User: A tryptophan near the N-terminus marks an aromatic-rich site on my target, a probable acetyltransferase of phosphonate metabolism from Thermus thermophilus.

The target sequence is: MPWPDPIVAPTARVRGSQLARYTCVGEESVLEESVLGDYSYVMERCFLQNAHLGRFVSVAAHVCLGAPEHPLDRPSTHHFTYRSAQYGLGEDGKAFFHWRGLQKVEVDHDVWIGHGAVVLAGVRIGRGAVVGAGSVVTRDVPPYRASGPTSPPWSTSSW

My starting 71-residue minibinder is: MEEHIAALRRVAEETRSEQLAFDARVIIDALQRRDEENLPSLLNNAGRAAHSNSGEASRELRRLVEELRAL

The predicted pose of the binder on its target:
Amino acid sequence: MPWPDPIVAPTARVRGSQLARYTCVGEESVLEESVLGDYSYVMERCFLQNAHLGRFVSVAAHVCLGAPEHPLDRPSTHHFTYRSAQYGLGEDGKAFFHWRGLQKVEVDHDVWIGHGAVVLAGVRIGRGAVVGAGSVVTRDVPPYRASGPTSPPWSTSSW
Amino acid sequence: MEEHIAALRRVAEETRSEQLAFDARVIIDALQRRDEENLPSLLNNAGRAAHSNSGEASRELRRLVEELRAL
Repeated sequence: MPWPDPIVAPTARVRGSQLARYTCVGEESVLEESVLGDYSYVMERCFLQNAHLGRFVSVAAHVCLGAPEHPLDRPSTHHFTYRSAQYGLGEDGKAFFHWRGLQKVEVDHDVWIGHGAVVLAGVRIGRGAVVGAGSVVTRDVPPYRASGPTSPPWSTSSW
Repeated sequence: MEEHIAALRRVAEETRSEQLAFDARVIIDALQRRDEENLPSLLNNAGRAAHSNSGEASRELRRLVEELRAL
């Protein structure tokens, strides 16, 4: 094993990104402008754009981190004929590009992101949180709290 | 400790899950380096992975995580 150096699968594409020690990027995954903290793992066929992951983060397969919000008016046959502000052109173009520069996904330490989840740009996922498989996360997720009578979901066999 | 490392190697070799294999191998490395600081977090991570997967390797990893936590 080439540890503590990052392990990047041959078909993965890593661009403008920082990978810490004991990290892994699976086959066909794409990381752009992203950061993986120590011991963080991204399985195959993920897409990470401007995603900042802490330590011990587990990202299952087919996850998208940093998905843009849908365009306001995209379903028409010729949607490019609509107002330029909806596509980030004109005076709103500068604001749109600045807004995109602020649209990182923050994933704190010890987070688990389930298979096929989609996390929109700008979302913060708190320490220890679990994002369910196939979820679409549009708002911040609070830190997981283990101070109550319940244990973390993964620590019990009675799901 | 040698018994735990040997069992973790079997999990890593026998599982079809790249995630379980990764988790088993990183725990082996931490045990060999005596990394007391990071081991608890690695065990928590492996426990989540084992719970989310099915099969004999997953059950074996779960047992090993529980045993290692008790030490």

Reply: That tryptophan, target W3, lies against the binder's second helix, while the third helix meets target F56 and W112. All structures and binding effects here are computed and would need experiments to confirm them. Each design is compared with its parent, the best design so far.

User: How does binding shift, if at all, with N38M?

Reply: It is predicted to shift downward, so the parent stays. In helix 3, binder N38 rests against target Y39 and F56 and hydrogen-bonds to target R55. Methionine keeps the packing but loses that bond, a likely cost. Binder N44 and H51 also lose their contacts.

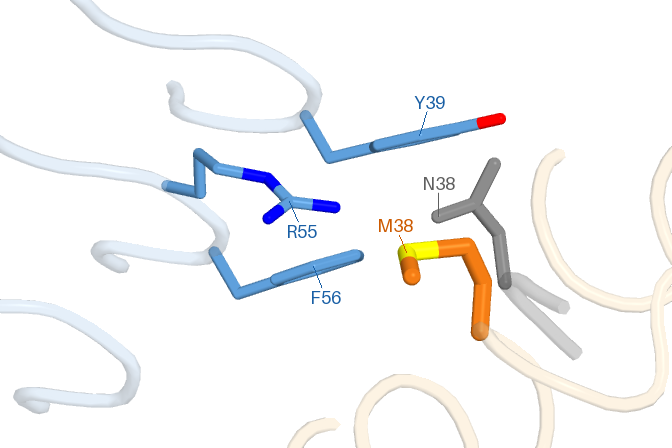
N38M beside target Y39, R55 and F56, with the old side chain gray, the new one orange and target residues blue. Dashes in these pictures mark polar contacts in a single prediction; only those that persist from model to model count as bonds in the text.

User: Summarise the binding consequence of G47S.

Reply: Predicted binding is essentially unaltered, and the parent stays. Binder G47 in helix 3 only grazes target W154, and serine finds no lasting contact. Binder N44 and H51 lose their contacts here too, suggesting those matter little.

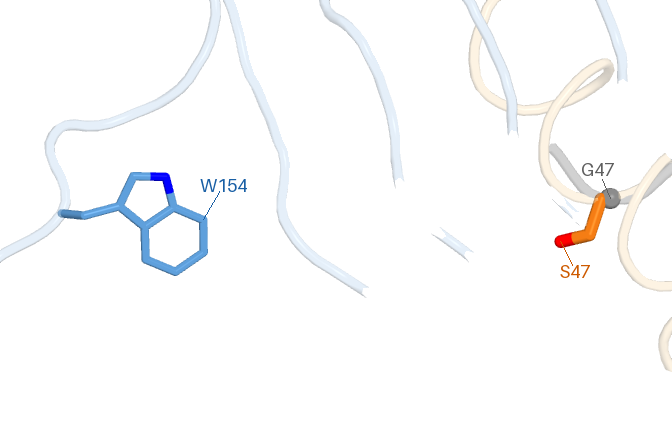
G47S beside target W154.

User: Is binding better after D35I with S41I, or not?

Reply: It is predicted to be worse, and neither edit is kept. Binder D35, in a loop, brushes target Y39, while S41 in helix 3 sits against target F56. The new design cannot be placed reliably, so contacts don't reveal which edit hurts.

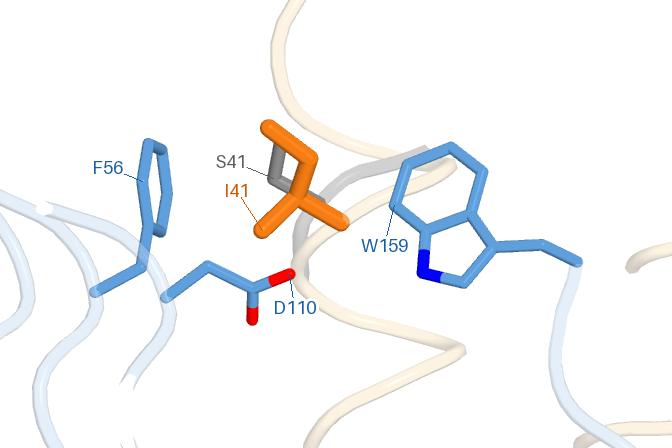
S41I near target F56, D110 and W159.

User: Does F22Y make the binder stickier?

Reply: Yes, stickier by prediction, and this becomes the parent. Either ring at this helix 2 position nestles against target W3, C24 and Y41. Tyrosine adds hydrogen bonds to the backbone of the target's own Y22 and Y39, so its hydroxyl probably anchors a ring that already fits.

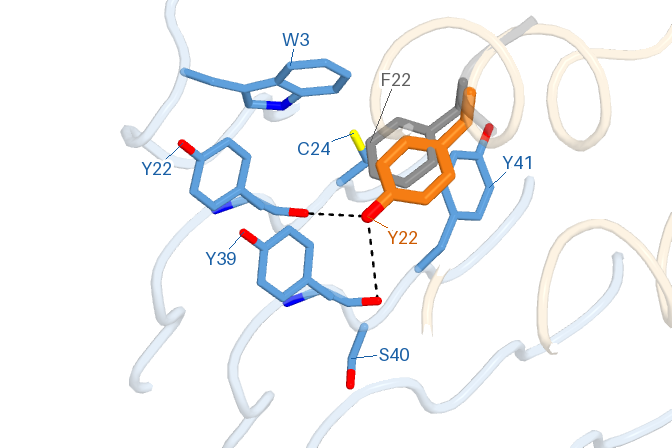
F22Y among target W3, Y22, C24, Y39 and Y41.

User: How does L42R with R69A compare with the parent?

Reply: It probably underperforms by a wide margin and is dropped. Binder L42 in helix 3 lies against target Y39 and F56, whereas R69 in helix 4 has no stable contact in the parent. No dependable pose emerges. Burying a charge at position 42 is a plausible cause, though the pair doesn't isolate it.

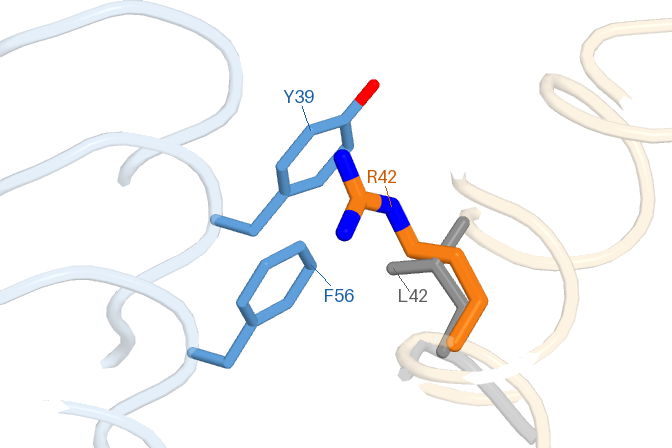
L42R laid onto the parent's pose, beside target Y39 and F56.

User: Is binding impaired by E18D with E66V?

Reply: No, predicted binding is preserved, and the parent stays. In helix 2, aspartate still leaves a negative charge near target E44. In helix 4, valine gives up only a glancing touch on target W159.

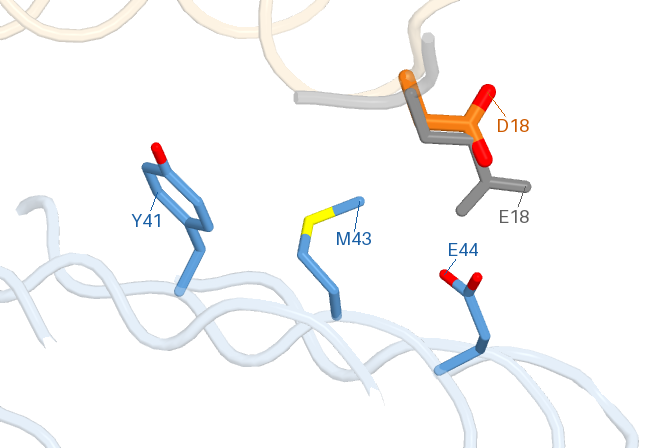
E18D near target Y41, M43 and E44.

User: Does binding shift with E18R plus R48K?

Reply: It is not expected to shift much, so neither is kept. Binder R18 turns the repulsion with target E44 into a salt bridge. In helix 3, lysine retains arginine's hydrogen bond to the target D110 backbone and its packing with W112, exchanging target W154 for V130. The contacts don't explain why the bridge brings no net gain.

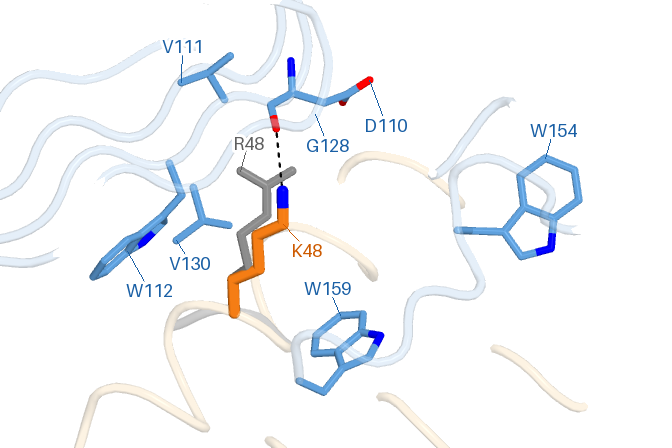
R48K near target D110, W112, V130 and W154.

User: What is the consequence of L42Y?

Reply: Greatly reduced binding is predicted, and the parent stays. Leucine's fit against target Y39 and F56 gives way to an uncertain pose. Tyrosine may be too bulky for that space.

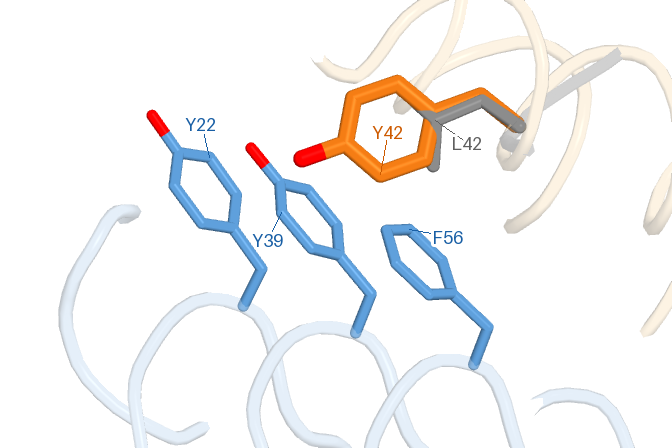
L42Y laid onto the parent's pose, beside target Y22, Y39 and F56.

User: Is binding better after L42A with H51R?

Reply: No, it is modelled as worse, and both are dropped. Alanine scarcely reaches target F56, and arginine, further along helix 3, loses histidine's contact with target W154. The binder shifts, and helix 2 loses hydrogen bonds to target Y22 and Y39. Either edit could be responsible.

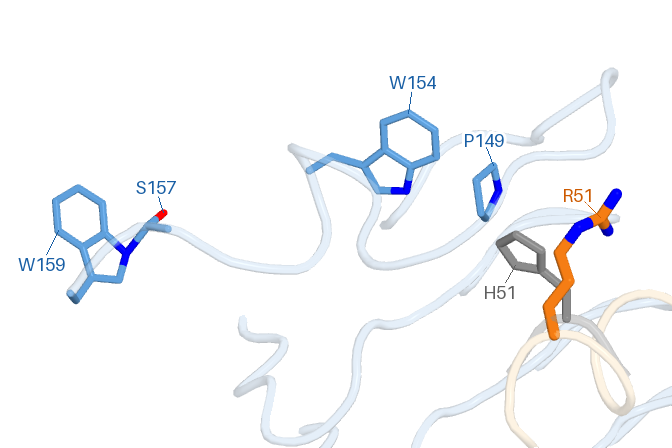
H51R near target P149, W154, S157 and W159.

User: Does N44M make the binder stickier?

Reply: No, it is predicted to be far less sticky, so the parent stays. Binder N44 in helix 3 only skims target W154 and S155, yet methionine leaves no reliable pose. Such light contacts don't explain so large a loss.

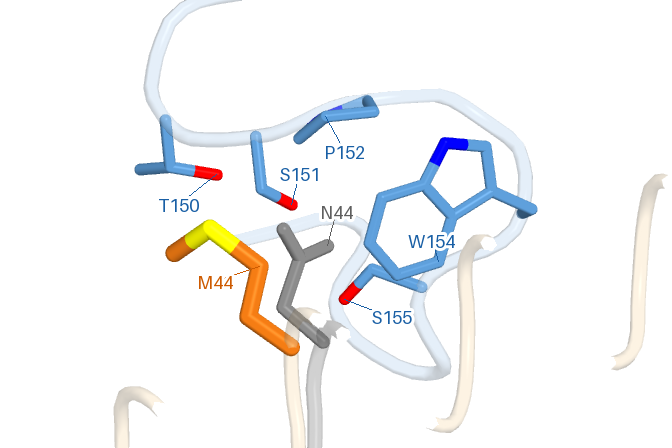
N44M near target P152, W154 and S155.

User: Evaluate D29F with R48Y against the parent.

Reply: It probably underperforms and is not kept. In helix 2, phenylalanine lies against target W3 and Y22 but forfeits aspartate's hydrogen bond to the latter. Binder Y48 adds packing with target V130 and P153 but loses the bond to the target D110 backbone. The extra packing seems not to repay the lost polar contacts, though neither edit is isolated.

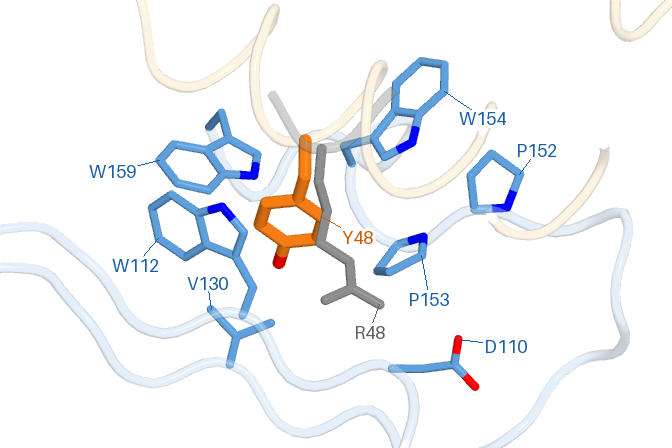
R48Y near target D110, W112, V130, P153 and W154.

User: Is binding impaired by E18V?

Reply: No, it is expected to be preserved, and the parent stays. Valine removes the like charge near target E44 and brushes target M43. Binder Q19 gains a hydrogen bond to target Y41 while binder Y22 loses its bond to target Y39, so the changes may cancel.

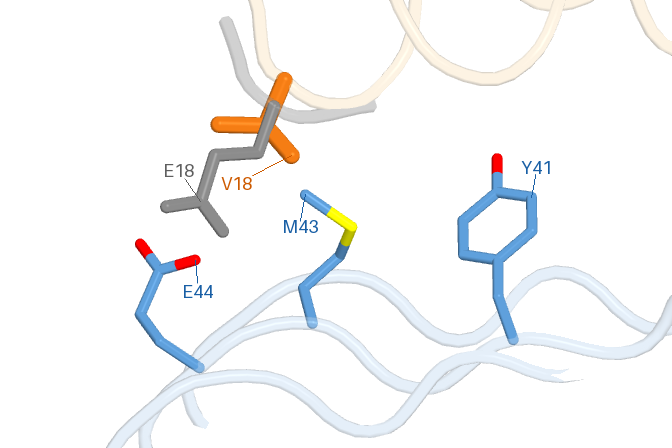
E18V near target Y41, M43 and E44.

User: How does binding shift, if at all, with R25E?

Reply: Predicted binding shifts sharply downward, so arginine stays. Binder R25 in helix 2 lies along target M1 and W3, and with glutamate the binder has no clear placement. The shorter, negative side chain may be a poor partner for the tryptophan ring.

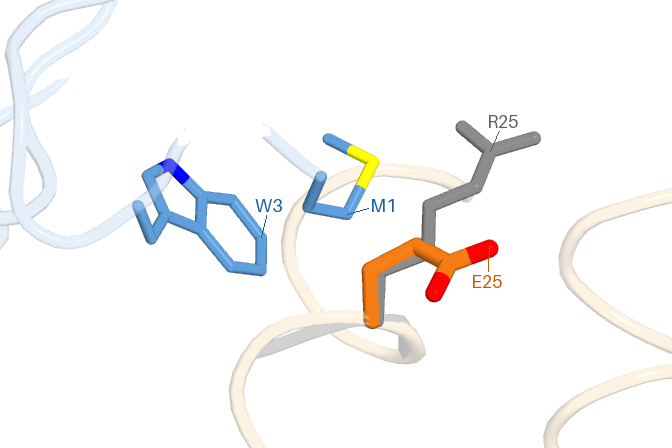
R25E laid onto the parent's pose, beside target M1 and W3.

User: Summarise the effect of R48N.

Reply: Reduced binding is predicted, and the parent stays. Asparagine still meets target W154 but loses target W112 and the D110 backbone, probably because it is too short.

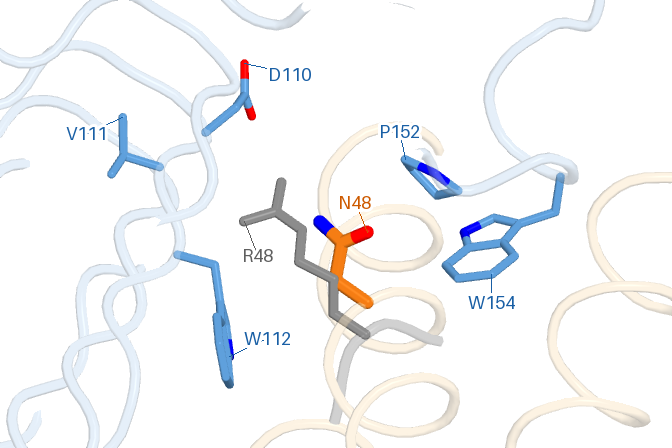
R48N near target D110, W112 and W154.

User: Is binding better after L42V, or not?

Reply: It is computed to be worse, so leucine stays. Valine still touches target Y39 and F56, and binder Q19 and N45 even gain hydrogen bonds, so the contacts alone don't explain it. The shorter side chain may fill the space less well.

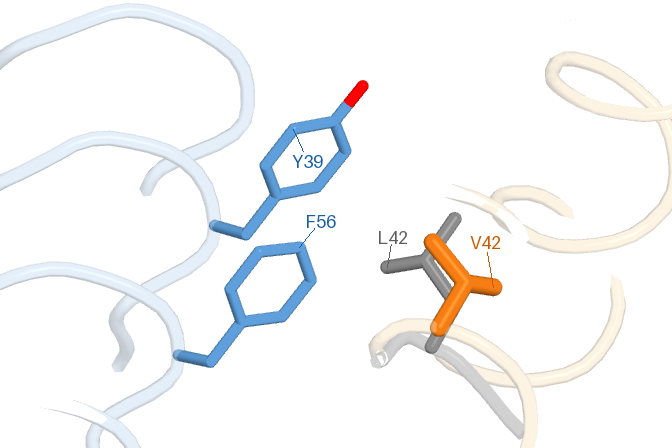
L42V beside target Y39 and F56.

User: Does S41H make the binder stickier?

Reply: Yes, far stickier by prediction, and this is the new parent. Histidine keeps serine's contact with target F56 and adds a hydrogen bond to target D110. Its polar ring seems well suited to a spot with both aromatic and acidic neighbours.

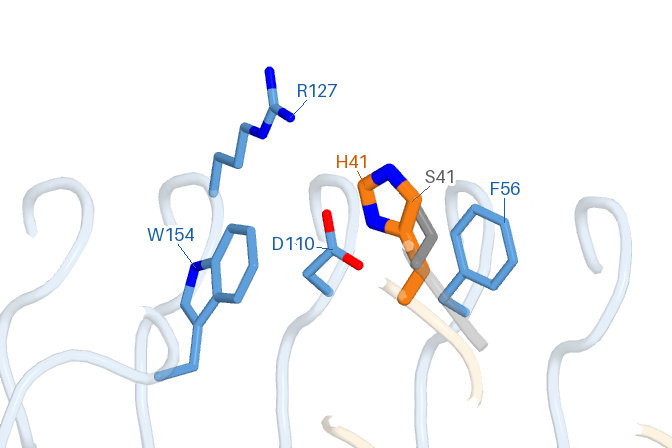
S41H near target F56, D110, R127 and W154.

User: Evaluate D23N with G47S against the parent.

Reply: It probably outperforms the parent, and both edits are kept. In helix 2, binder D23 has no lasting contact, whereas asparagine hydrogen-bonds to target Y41. Binder Q19 trades its bond to target S58 for one to Y41 and settles against target Y41 and W112. Binder S47 again finds no steady partner. Since G47S alone changes little in the starting design, D23N is the likelier contributor, though it is never tested alone.

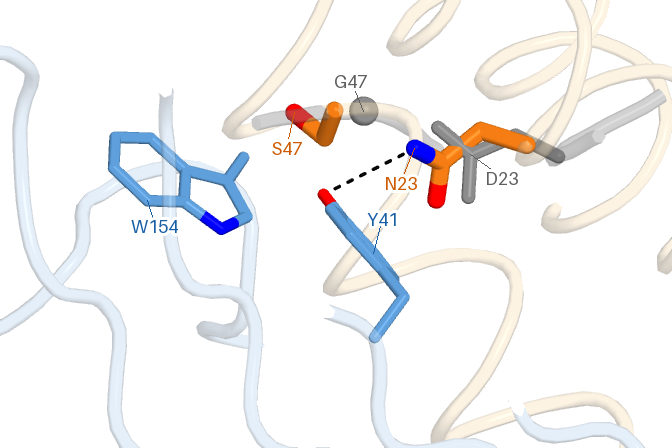
D23N and G47S with target Y41 and W154.

User: Which design is best overall?

Reply: The one carrying F22Y, D23N, S41H and G47S, which is predicted to bind far better than the start, with a confidently modelled interface.

Its sequence is: MEEHIAALRRVAEETRSEQLAYNARVIIDALQRRDEENLPHLLNNASRAAHSNSGEASRELRRLVEELRAL

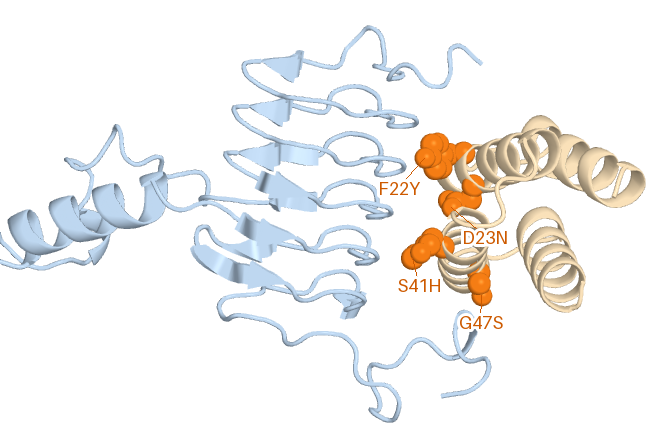
The whole final complex, with the target pale blue, the binder pale orange and side chains that differ from the start as orange spheres.

User: What does this target want from a binder?

Reply: The predictions favor close packing against its aromatic residues, secured by hydrogen bonds. On binder helix 2, that means tyrosine at 22 to reach the target backbone, arginine at 25 against target W3, and probably asparagine at 23 for target Y41. On helix 3, they favor asparagine at 38 for target R55, histidine at 41 for target F56 and D110, and leucine at 42 against target Y39 and F56. Binder position 48 appears to need a long hydrogen-bond donor, arginine or perhaps lysine, that lies along target W112 and reaches the D110 backbone.

Binder position 18 seems tolerant. The predictions argue against shrinking or enlarging binder L42, placing glutamate at 25 or methionine at 44, and trading hydrogen bonds for hydrophobic bulk alone.